# Sequence changes in a minibinder against ADP-ribosylation/crystallin J1

The target was bacterial ADP-ribosylation/crystallin J1.

Target sequence: MSPTEDTLTLWRPVGPKELELIQQSGMRAFPPRLPDQPIFYPVLTEDYAIKIARDWNVPASGAGFVTRFEVKRDFIAKYDVQEAGGRSHLEYWIPAEDLDAFNAAIAGPIEVVRRFP

Starting binder sequence: NKKEELKKLKELIKEFIKIYKEGGDYKKLAKVARKIFFLITDSDFSEEELAKLKKELNEAFKKFKFAFFDYQ

In silico complex, binder last:
């Protein structure tokens, strides 16, 4: 039996509070969005996640962490890739109401691959 | 130059406010917010200037309950 489905690697830069909640899930799930946060934003490259973690999360929250995870391609294929900011910085815009299904489509653990400062 | 970048920043903030007042389509707001992010982080602003700009943007965007990237 094949141990893995066809997956896509994604990244998400997070601050300390979101990381704490990911840790409480056993590194398996992102936490529910707040009522005024209607979109969950994973990104398609590590370098883009690094830019956000270093240039936004650190000044905003004191620390930034780049998480990496795999998601089933048959799940993510129903979403469009969004080009952000006029450069080829690519992200998905996942509605908050879809986050439970997104978490169920994660294959394997969420890993912290970079820490800032 | 920094004066030109600040002028463009003010224009983008005005566009954000206009979209918000016209119904606040979150996807359109997110697109403008990303333009703001890249403008300030890809420009010649010093780390001190970036920190000040991010603080001012965060304070302004609290009025609209809009989060750039962060949870909570």

All structures and binding outcomes below were computed, with none measured experimentally.

## R34->E + F37->Y

In binder helix 2, R34 formed a salt bridge with target E91 and lay against Y41 and A84, while binder F37 touched target K51, I52 and W56. The variant ranked far worse than the start and was dropped. No reliable bound structure emerged. Placing a negative charge beside target E91 probably caused repulsion, although the tyrosine may also have contributed.

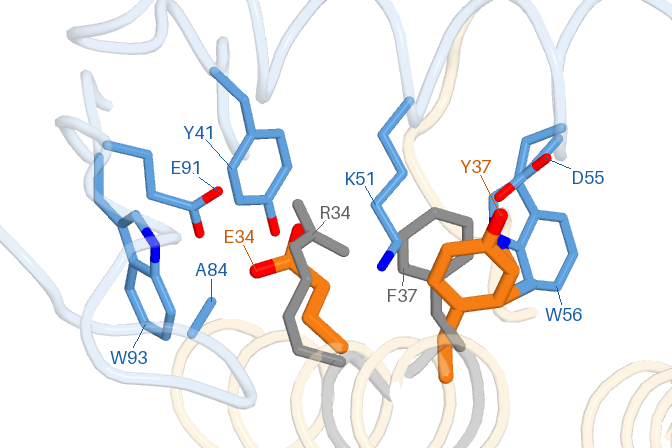
R34->E + F37->Y near target Y41, W56 and E91, with old side chains gray, new ones orange and target residues blue. Here and below, any dashes link polar atoms that lie close in one sampled model; the text counts only contacts that most of the models share.

## Y26->F + K35->G

Binder Y26 rested on target I39, and binder K35, also in helix 2, had no lasting contact. The ranking hardly moved, so the start remained the working design. F26 reached target W93 and P95 as well as I39, and binder K27 paired with target D80. Lost contacts from binder F37 and T41 to target K51 may have offset these gains.

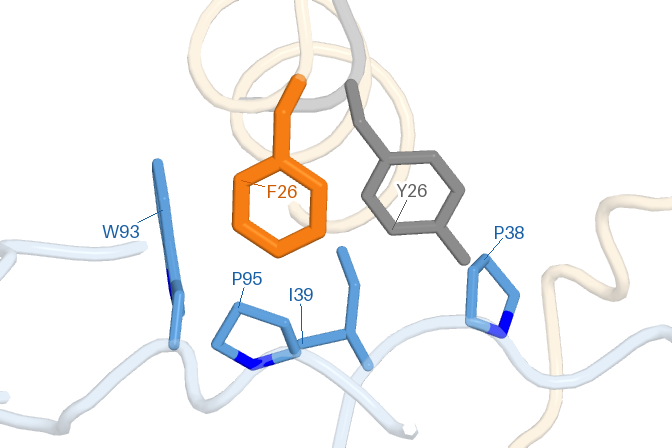
Y26->F near target I39, W93 and P95, with the old binder overlaid on the new pose.

## Y26->I + K27->F + F37->M

Along binder helix 2, Y26 touched target I39, K27 lay on target W93, and F37 met target K51, I52 and W56. This variant ranked better and became the working design.

I26 contacted target P38 and I39, F27 spread over target I39, W93 and P95, and M37 kept target I52 and W56. Binder I40 also reached target W56, and binder T41 moved its hydrogen bond from target K51 to W56 while resting against K51. An aromatic ring plausibly suited the nonpolar patch around target W93 better than lysine, but no single change could be credited.

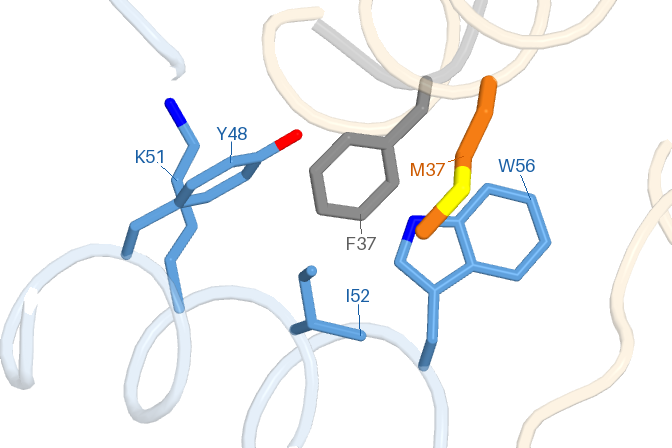
F37->M beside target Y48, K51, I52 and W56.

## F38->I + K65->G

F38 in binder helix 2 sat against target Y48, K51, A84 and H89. K65, in the binder's terminal loop, only grazed target P35, D36 and P38. The pair ranked better, and both changes were kept.

I38 retained target Y48, A84 and H89, and G65 remained marginal. Binder D70 gained salt bridges with target R12 and R33, giving up a backbone hydrogen bond to R12 and contact with Y41. Binder Y71 also left target R12. The smaller isoleucine may have fitted more easily, or glycine may have let the loop settle differently.

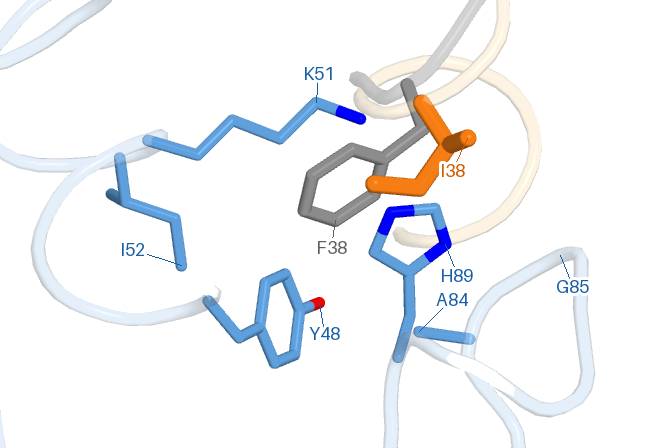
F38->I among target Y48, K51, A84 and H89.

## F27->L + I38->M

Binder F27 covered target I39, W93 and P95, and binder I38 met target Y48, A84 and H89. Replacing them gave a variant that ranked far worse, and it was discarded. L27 held only target I39, whereas M38 kept the same partners. New contacts from binder Y71 to target R12 and P13 did not compensate. Losing the ring against target W93 and P95 seemed the likelier cause, though methionine's flexibility could also have cost something.

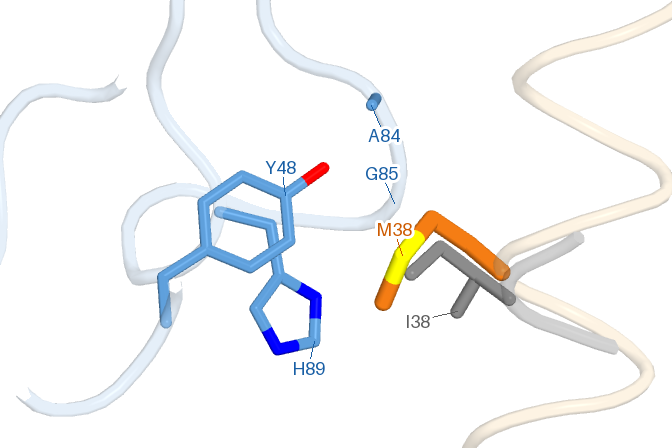
I38->M beside target Y48, A84, G85 and H89.

## K62->R + A67->L

K62 in binder helix 3 brushed target D36. Binder loop residue A67 lay against that same aspartate, and their backbones shared a hydrogen bond. The result ranked far worse than the working design.

R62 had no stable contact, and L67 left target D36 for a backbone hydrogen bond to target Y41. Binder F68 lost target W56 and binder D70 lost target Q37, although binder Y71 gained target R12. The bulkier leucine probably displaced a loop that alanine had allowed to lie close.

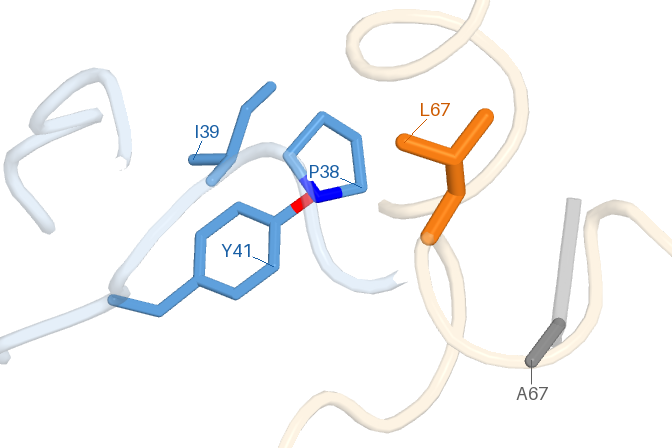
A67->L near target P38, I39 and Y41, with the old binder overlaid on the new pose.

## T41->S + F68->L

T41 in binder helix 2 touched target K51 and D55 and hydrogen-bonded to W56. Binder loop residue F68 also leaned on that tryptophan. Ranking better, this variant became the working design.

S41 lay against target D55 and hydrogen-bonded to it, L68 only skimmed target W56, and binder F66 gained target I39. Smaller side chains may have eased crowding around target W56, but their separate effects were not resolved.

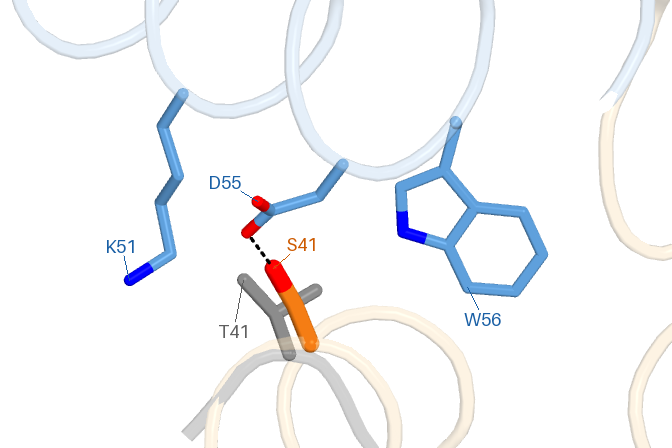
T41->S beside target K51, D55 and W56.

## V32->P + D42->E + K62->R

In binder helix 2, V32 had no lasting contact and D42 formed a salt bridge with target K51. Binder K62 grazed target D36. The variant ranked about the same and was not kept.

P32 stayed off the target, E42 touched target K51 and hydrogen-bonded to H89, and R62 formed a salt bridge with target D36. Binder I26 and I38 gained target P95 and G85, respectively, while binder S41 lost its hydrogen bond. Gains and losses may have cancelled, including any helix strain from proline.

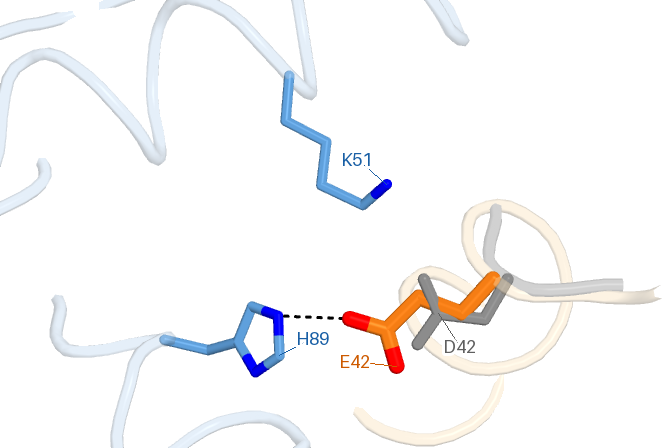
D42->E beside target K51 and H89.

## E59->K + K62->R

Both changes lay in binder helix 3, where E59 had no regular partner and K62 lightly touched target D36. The ranking was essentially unchanged, and the working design stood. Neither new residue engaged the target consistently, which probably explained why even a charge reversal mattered little.

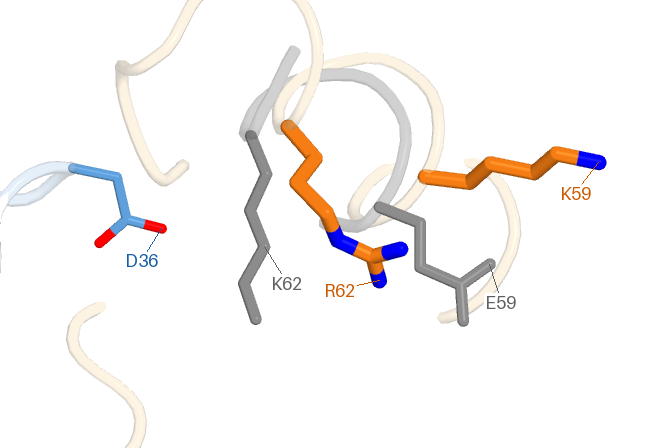
E59->K + K62->R shown with target D36.

## A30->V + D42->P

Binder A30 sat against target W93, and binder D42 paired with target K51. This helix 2 variant ranked far worse and was set aside.

V30 touched target Y41 and W93, while P42 met target D55 and lacked the salt bridge. Binder F27, S41 and F66 lost packing against target P95, D55 and I39, respectively. Valine may have wedged the helix outward, and proline removed a charge and may have distorted the backbone.

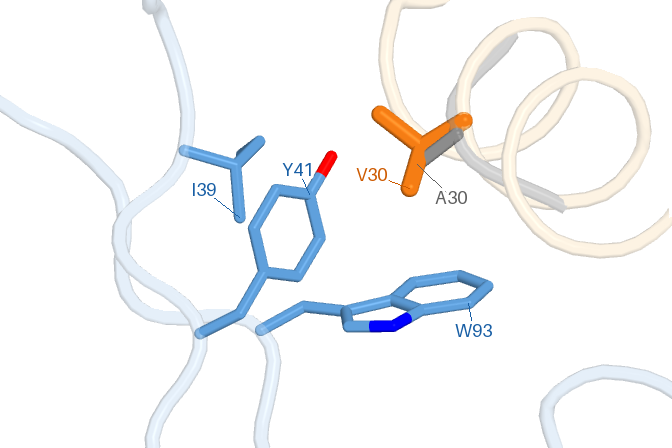
A30->V beside target I39, Y41 and W93.

## K31->R + Y71->G

K31 in binder helix 2 lay on target W93, and Y71 in the binder loop touched target A60. The variant ranked level with the working design, which was retained. R31 kept target W93, and G71 just reached target N57. Binder D70 gained contacts with target Q37 and Y41, while binder F69 lost target I52 and binder Q72 lost packing on target E18. The tyrosine ring appeared dispensable, perhaps because the loop could readjust.

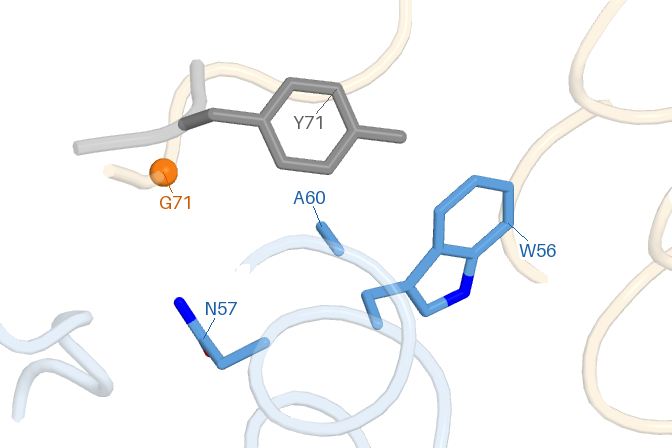
Y71->G near target W56, N57 and A60.

## K21->D + K31->R

K21 in binder helix 1 had no lasting target contact, while binder K31 rested on target W93. No clear difference in rank followed, and neither change was adopted. D21 remained out of contact and R31 stayed on the tryptophan. Binder Q72 lost its backbone hydrogen bond with target G15, suggesting that this bond was not essential.

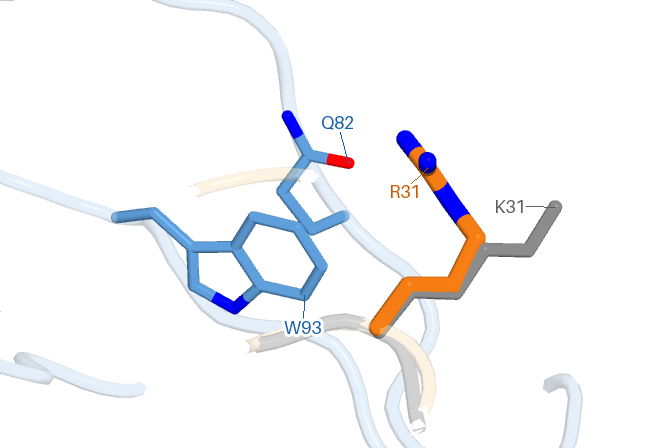
K31->R beside target Q82 and W93.

## K31->R + F61->M

The change at binder K31, which touched target W93, was combined with one at F61, a helix 3 residue with no regular target partner. This variant ranked about the same and was not carried forward. R31 held target W93, and M61 made no stable contact. Binder K62 gained a salt bridge with target D36, possibly balanced by binder Q72 losing its packing on target E18.

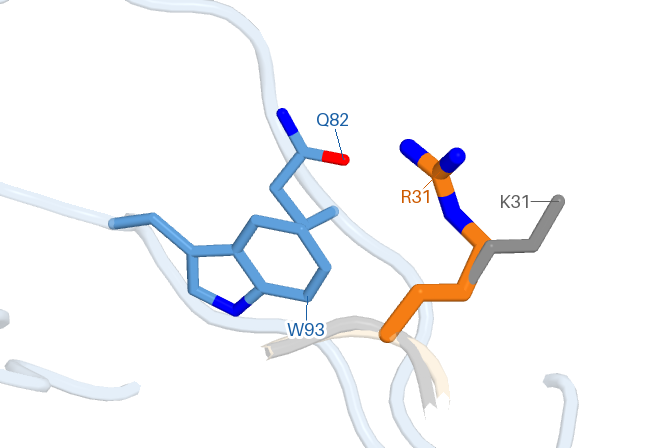
K31->R shown with target Q82 and W93.

## F66->Y + D70->T + Y71->N

In the binder loop, F66 covered target P38 and I39, and Y71 touched target A60. Binder D70 formed salt bridges with target R12 and R33 and lay against Q37. Together the changes ranked far worse and were dropped.

Y66 kept only target P38, T70 made a backbone hydrogen bond to target Q37, and N71 bonded to the backbone of target P13. Helix 2 contacts shifted too, with binder I26, A30 and R34 losing target I39, W93 and A84, respectively. Losing the salt bridges was a plausible cause, though adding a hydroxyl at a nonpolar contact could also have hurt.

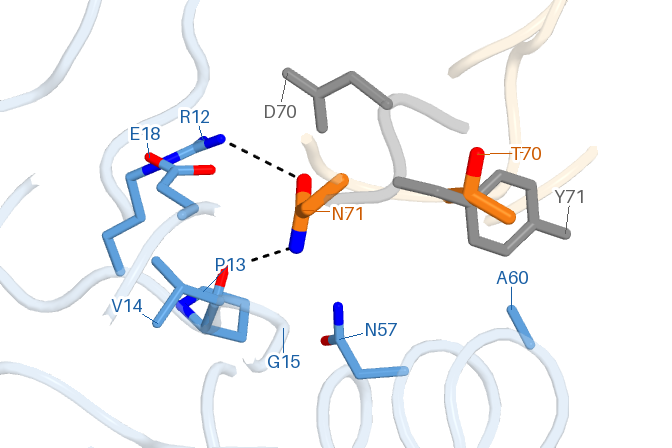
D70->T + Y71->N near target R12, P13, N57 and A60.

## K31->R + E59->K

Binder K31 leaned on target W93, and binder E59 had no consistent partner. The variant ranked neither clearly better nor worse, leaving the working design in place. R31 preserved the contact and K59 added none. Lysine and arginine both have long, positively charged side chains that can lie across an aromatic ring, which probably made them interchangeable here.

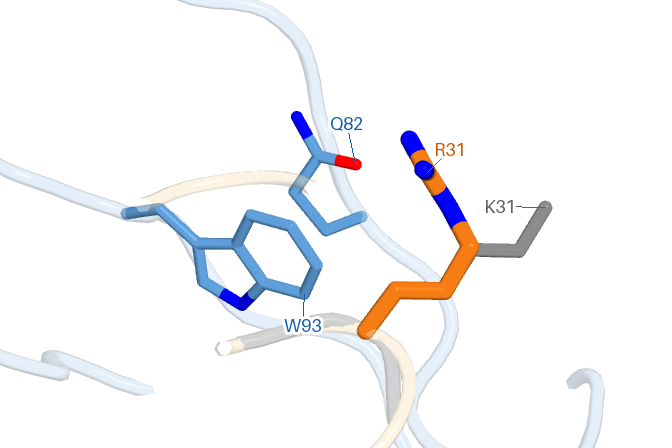
K31->R next to target Q82 and W93.

## K62->I + D70->Y + Y71->L

Binder K62 skimmed target D36, binder D70 paired with target R12 and R33 and touched Q37, and binder Y71 met target A60. The combination ranked far worse and was rejected. None of the new residues held a stable contact, and binder I26, A30 and R34 again lost target I39, W93 and A84. Exchanging a small acid for a bulky neutral ring probably released the loop, although that change was not tested alone.

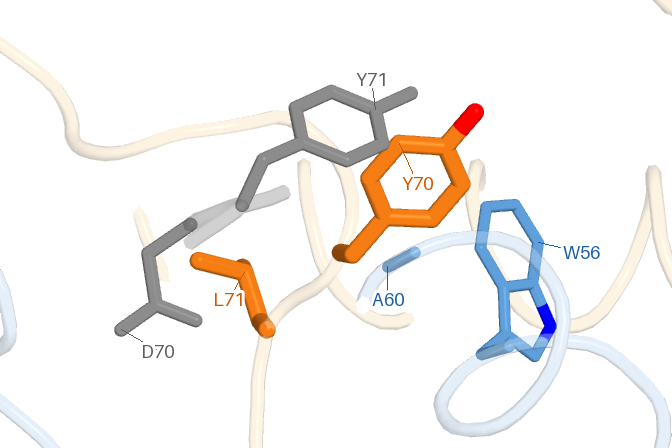
D70->Y + Y71->L near target W56 and A60, with the old binder overlaid on the new pose.

## Final design

The best design carried Y26->I + K27->F + F37->M + F38->I + T41->S + K65->G + F68->L. It ranked far better than the start, and its interface was predicted with confidence.

Final binder sequence: NKKEELKKLKELIKEFIKIYKEGGDIFKLAKVARKIMILISDSDFSEEELAKLKKELNEAFKKFGFALFDYQ

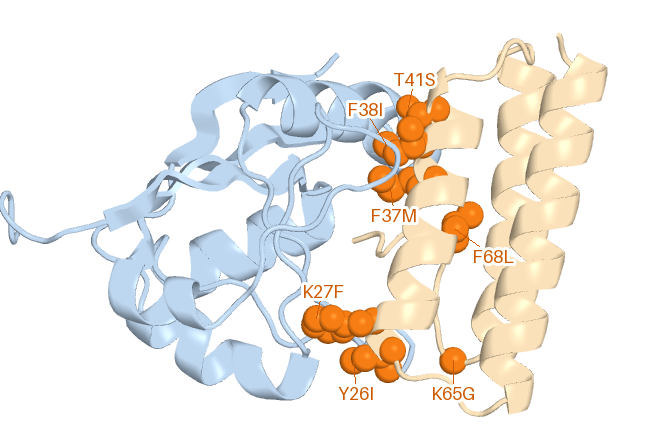
The final complex, with the target pale blue, the binder pale orange and side chains that differ from the start as orange spheres.

## What the predictions favored

Along binder helix 2, the predictions favored nonpolar side chains of suitable size. I26, aromatic F27 and small A30 covered the target patch of P38, I39, W93 and P95, with either lysine or arginine at binder position 31. Binder M37 and I40 met target W56, and binder I38 met target Y48, A84 and H89. Polar partners accompanied this packing: binder R34, S41 and D42 faced target E91, D55 and K51, respectively. In helix 3, binder K54, never varied, contacted target D55 and W56.

In the binder loop, the favored arrangement placed F66 on target P38 and I39, small A67 against target D36, F69 on target I52 and W56, and acidic D70 with target R12 and R33. Binder positions 21, 59, 61 and 62 tolerated some changes, and position 71 accepted glycine.

The predictions argued against reversing the charge at binder position 34, removing the ring at 27, enlarging 30 or 67, placing proline at 42, or removing the acid at 70. Each of these came with other changes, so the individual warnings remained inferences.